Designing a minibinder against regulator of microtubule dynamics protein 1

How do you grip a surface where greasy side chains sit among charged ones? This largely helical site on regulator of microtubule dynamics protein 1, from Schistosomatidae, mixes phenylalanines and leucines with acidic and basic residues. A binder has to cover the nonpolar parts without stranding charges away from water. Every structure here is a model's prediction and every effect on binding is that model's judgment, so nothing has been measured.

The target sequence: MEDIIKEADKLVAQGQFHKVYHYLKASLKNYDDVELLWRFAQACYLCVYYVTNKPSKAFCETYFSEGMNAAKKAMEKNPNHANSLTWYGILWDEHSNLKGFSERFKNVSQLYDIWIKSQKLDPNNFLTEGSLGIWYFIMTDVYSTKPELFKGTKYTGKEFSYELALKHMLKCEELAPMRSVITLAHLAKCYARLGEKDKAKDYALKVLNYPAHHVEADEARKEVEELFQTLK

The starting minibinder: QKDLSASDKLLDKADKQFDKIFEKHGSLSYWSVHFFYVRLGDDKKARRAFYKDLRERFADDDAQLDLADFLFGDAE

The binder has 76 residues, so higher numbers belong to the target, and lower ones to the binder unless marked otherwise. Each variant is built on, and compared with, the best design so far, which I call the template.

The way I see it, K24L with L28V is a non-event for predicted binding. Position 24, in the binder's first helix, grazes E225 as lysine and also Q229 as leucine. In the following loop, leucine 28 brushes K222 and E226, and valine only E226. Such glancing contacts probably contribute little, and the template stays.

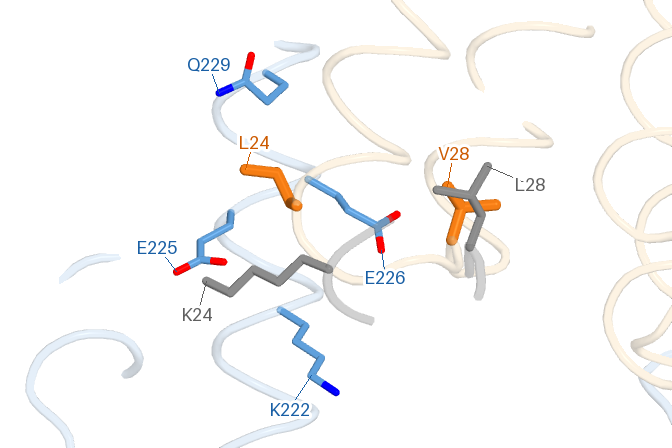
K24L and L28V near the target's K222, E225, E226 and Q229, with old side chains gray, new ones orange and target residues blue. These views use one predicted model apiece and draw its polar contacts as dashes; the text goes by what most predictions agree on, which may be fewer bonds.

With Y30R, the binder likely ranks far below the template in predicted binding. Y30, in helix 2, lies against F101, D141 and V142 and hydrogen bonds to D141. The arginine variant has no reliable placement. Arginine could pair with aspartate, but it is presumably a poor replacement for a ring against nonpolar neighbors.

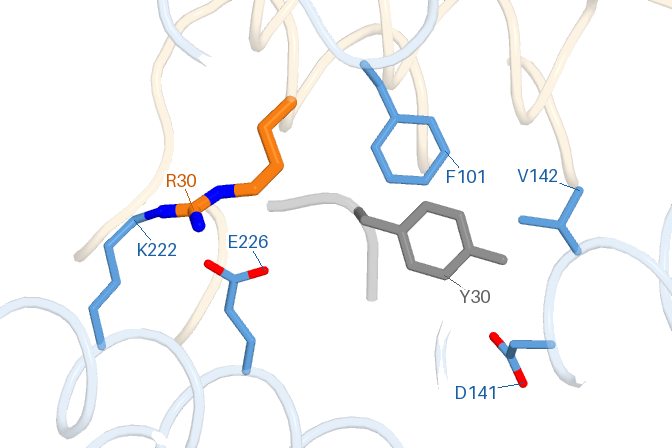
Y30R laid onto the template's pose, with the target's F101, D141 and V142.

For the variant with L28Q, Y30I, F35L and F70L, predicted binding probably deteriorates sharply. Again the model cannot dock it convincingly. Besides changing the loop, it removes three rings: Y30, F35 against T230, and F70, which reaches from helix 4 to F101, S102, F105, V142 and L149. I suspect Y30I, given the previous variant, but nothing isolates it.

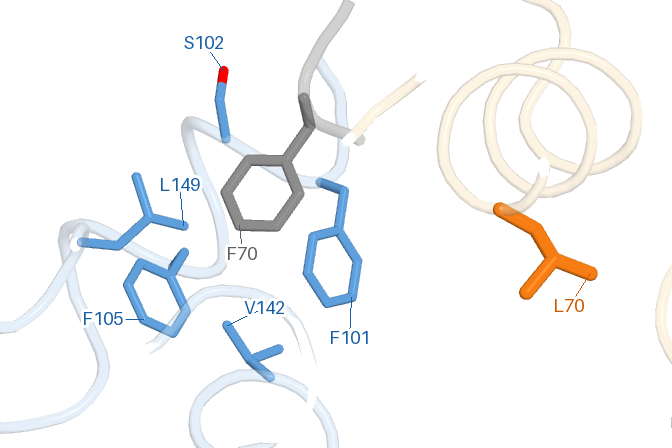
F70L laid onto the template's pose, with the target's F101, S102, F105, V142 and L149.

Y37F with V38A looks to me like a large loss for predicted binding. In helix 2, Y37 rests on T145 and K146 and hydrogen bonds to the latter, while V38 just reaches T145. The variant gives no trustworthy complex, so the missing hydroxyl and the smaller neighbor both remain suspects.

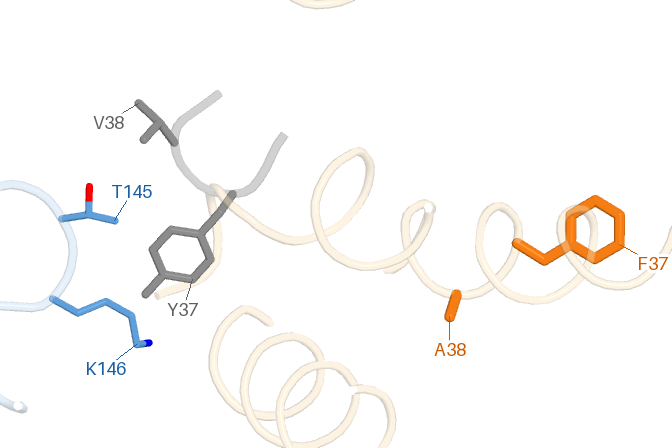
Y37F and V38A laid onto the template's pose, beside the target's T145 and K146.

With K2S, W31Y, A63K and L71W, the binder is predicted to rank above the template. In helix 2, tyrosine 31 keeps tryptophan's contacts with F137, K189, R193 and L227, loses A192, and hydrogen bonds to R193 instead of T230. In helix 4, lysine 63 bonds to the backbone of N97, which alanine only skimmed. Tryptophan 71 keeps leucine's backbone bond to K146 and adds packing on V142 and K146. Position 2 stays clear of the target. The broader grip may explain the gain, though no single substitution can claim it. All four enter the template.

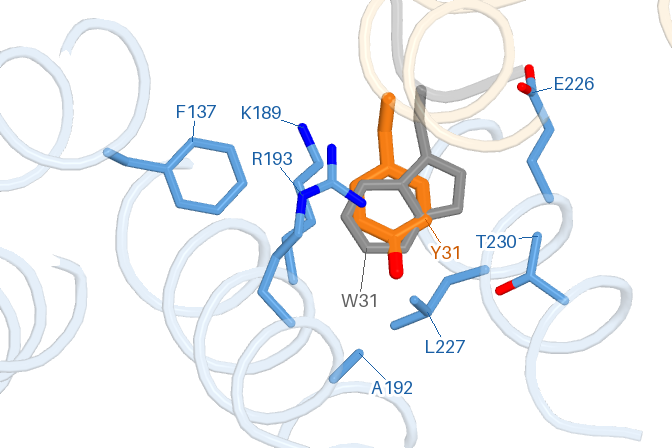
W31Y among the target's F137, K189, A192, R193, L227 and T230.

For F70L alone, predicted binding probably persists about unchanged. Leucine holds on to F101 and L149 but gives up F105 and V142. A smaller nonpolar group apparently suffices, at least with W71 also covering V142. The template keeps phenylalanine.

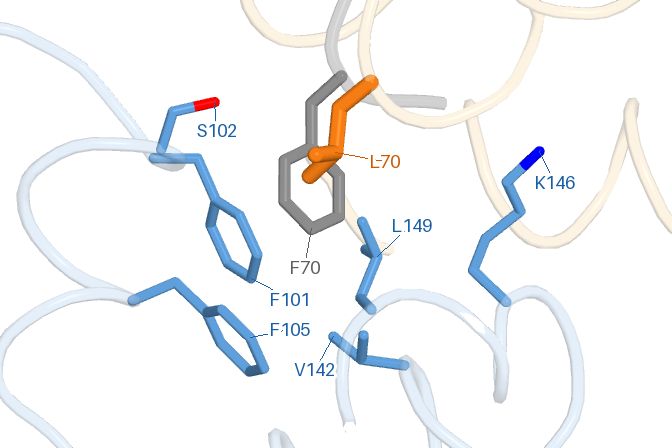
F70L facing the target's F101, F105, V142 and L149.

As I read it, H25Q with F35S makes little difference to predicted binding. At position 25, in helix 1, glutamine keeps histidine's contact with K222 but loses the packing and hydrogen bond to E225. Serine 35 trades packing on T230 for a hydrogen bond to R193. Losses and gains may cancel, and neither substitution is kept.

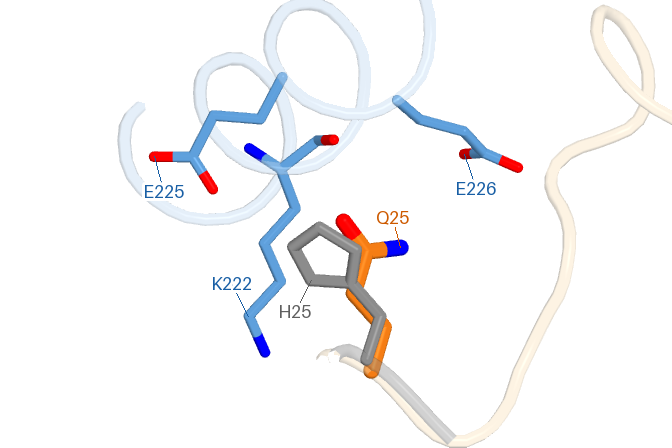
H25Q near the target's K222, E225 and E226.

With K24Y, H25R, Y37W and F70Y, the binder likely falls far below the template in predicted binding. Tyrosine 24 replaces a salt bridge to E225 with packing on E225 and Q229. Arginine 25 leaves K222 and E225 to pair with E226. Tryptophan 37 adds K146 and a bond to the backbone of T145, and tyrosine 70 swaps V142 for S102. The loop loses hydrogen bonds from S27 to K222 and from the S29 backbone to E226. That may matter, but the contacts don't clearly explain so large a drop.

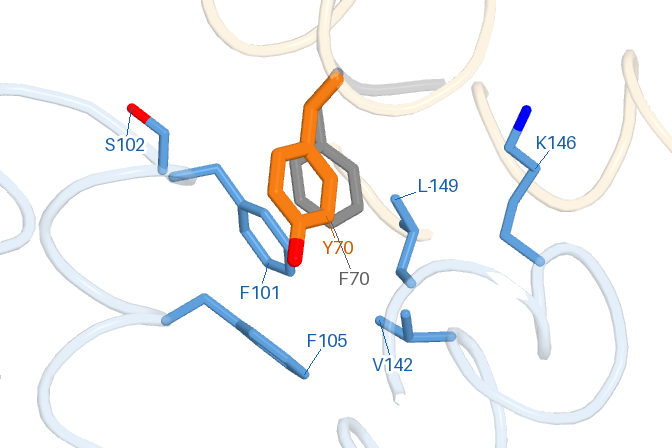
F70Y with the target's F101, S102, F105, V142 and L149.

For the H34V variant, predicted binding probably improves. In helix 2, histidine hydrogen bonds to R193 and the backbone of D141, and touches T145. Valine simply packs on D141 and R193, while nearby Y30 gains F137 and I138. My inference is that a compact side chain lets the helix settle better, outweighing the lost bonds. V34 joins the template.

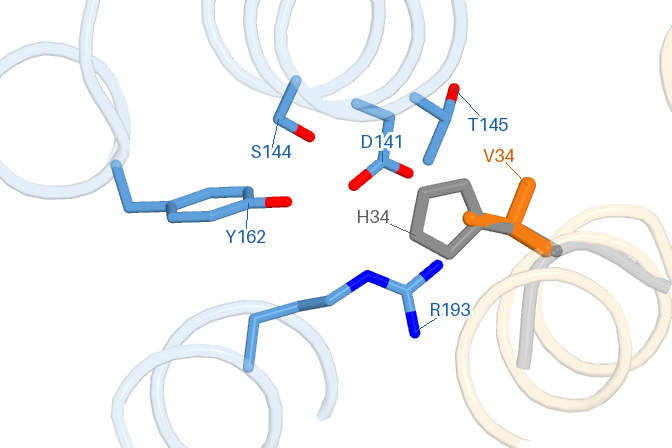
H34V beside the target's D141, T145 and R193.

The way I see it, I21V is a loss for predicted binding. Isoleucine in helix 1 spans E226 and Q229, whereas valine, one carbon smaller, reaches only E226. Y30 also loses I138, and Y31 its backbone bond to R193. Even polar target residues have carbon stems to pack against, and isoleucine seems to cover them better.

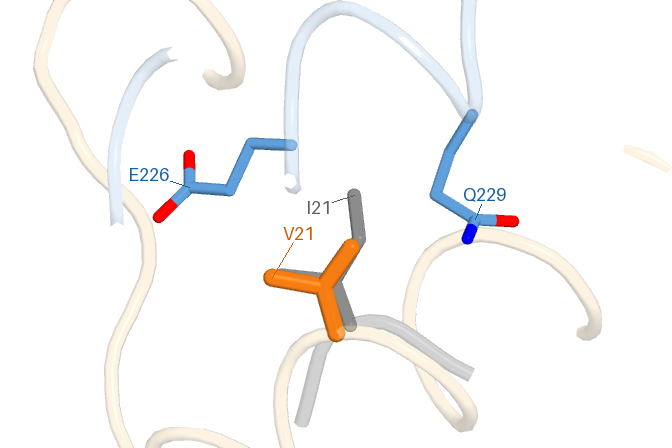
I21V against the target's E226 and Q229.

With L67I and W71Y, the binder is expected to bind far less well than the template. In helix 4, L67 leans on F101, and W71 covers F101, V142 and K146 while hydrogen bonding to T145. Neither replacement keeps a steady contact, and the binder shifts position. These conservative-looking changes may disrupt a shared anchor on F101, but I can't separate their effects.

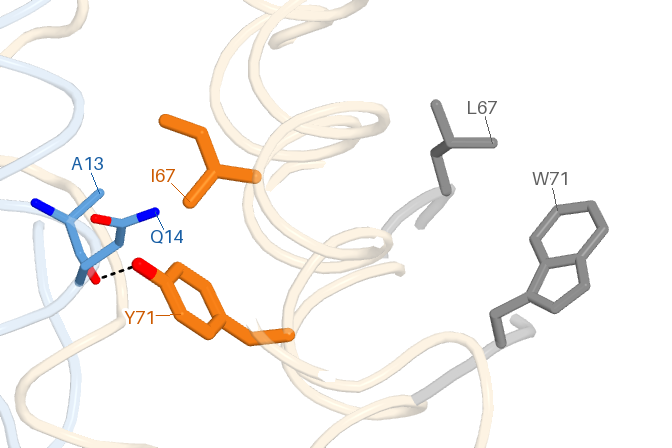
L67I and W71Y, with the old binder laid onto the new pose, near the target's A13 and Q14.

For the variant with A6P and F35L, predicted binding probably improves. Position 6, early in helix 1, has no lasting target contact before or after, and leucine 35 sits on T230 as phenylalanine did. R39 gains a bond to the backbone of T230, while H25 loses its bond to E225 and Y31 its packing on T230. The contacts offer no clear explanation. Both substitutions are carried forward.

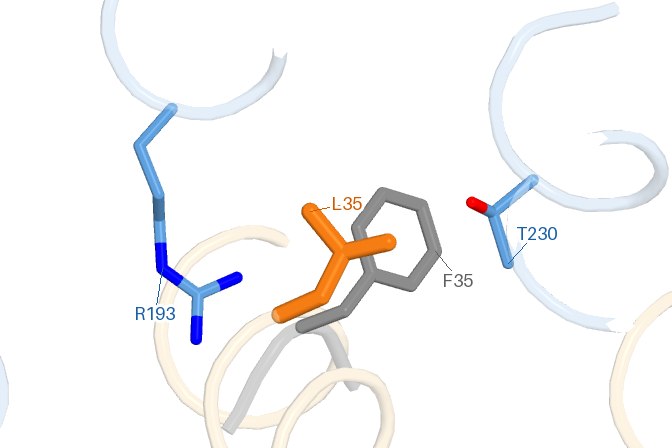
F35L near the target's R193 and T230.

Y31K comes out as a loss for predicted binding. Lysine keeps F137 and K189 and gains H186 and a salt bridge to E223, but no longer packs on A192, R193 or L227. Y30 loses its bond to D141 too. The new charge pair apparently cannot replace a ring's broad coverage.

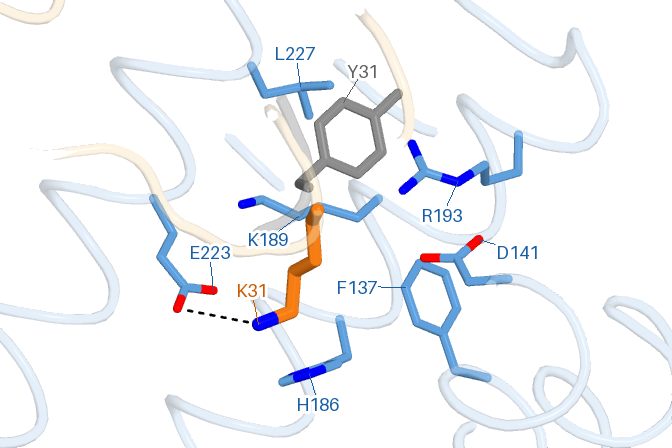
Y31K among the target's F137, H186, K189, R193, E223 and L227.

With A68I, the binder likely ranks alongside the template in predicted binding. Neither side chain at this helix 4 position steadily touches the target, so the added bulk probably has nothing there to grip. Alanine stays.

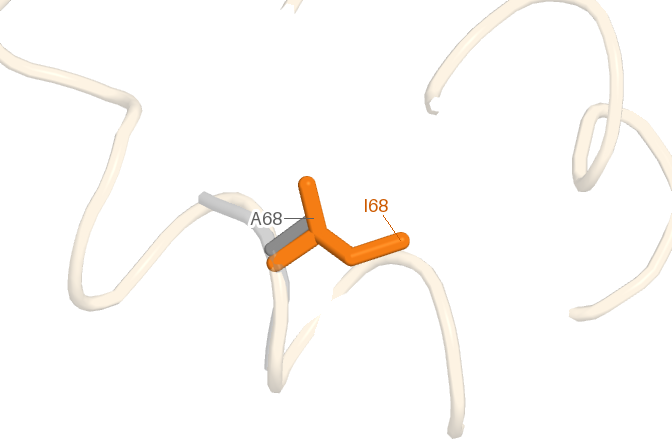
A68I, with no target residue close enough to draw.

For the variant with K20R, I21A, Y31Q and K63R, predicted binding probably deteriorates badly. In helix 1, position 20 loses its faint contact with Q229, and alanine 21 reaches neither E226 nor Q229. Glutamine 31 hydrogen bonds to R193 and picks up E223 but abandons F137 and A192. Arginine 63 keeps the bond to N97 but approaches the target's like-charged K54. The blame can't be divided, though the drop fits the earlier costs of shrinking I21 and removing the ring at 31.

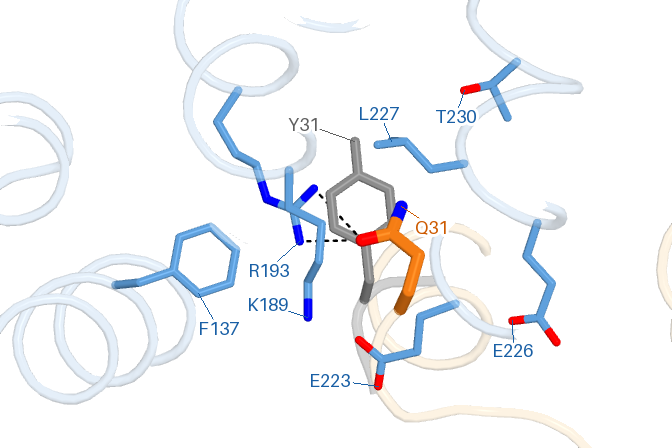
Y31Q with the target's F137, K189, R193, E223 and L227.

The best design carries K2S, A6P, W31Y, H34V, F35L, A63K and L71W. It is predicted to bind far better than the start, with a confidently modelled interface.

Its sequence: QSDLSPSDKLLDKADKQFDKIFEKHGSLSYYSVVLFYVRLGDDKKARRAFYKDLRERFADDDKQLDLADFWFGDAE

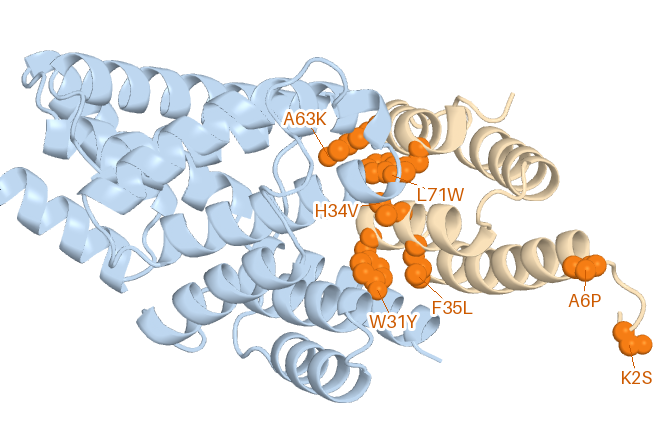
The final complex, target pale blue and binder pale orange, with side chains that differ from the start as orange spheres.

So what does this target want? The predictions favor tyrosine at binder position 30, against F101 and D141, an aromatic ring at 31 across F137, K189, R193 and L227, compact valine at 34, and isoleucine at 21 to span E226 and Q229. On helix 4 they favor keeping L67 and W71 together on F101, with phenylalanine or leucine at 70. Y37 is best left on T145 and K146, though it was never changed alone. Polar contacts complete the modelled interface: S29 and S32 to E226, K63 to N97, and D66 to S102. Positions 35 and 68 look more forgiving. The predictions argue against replacing the rings at 30 and 31 with flexible polar chains, shortening residue 21, or assuming that an extra salt bridge will pay for lost packing.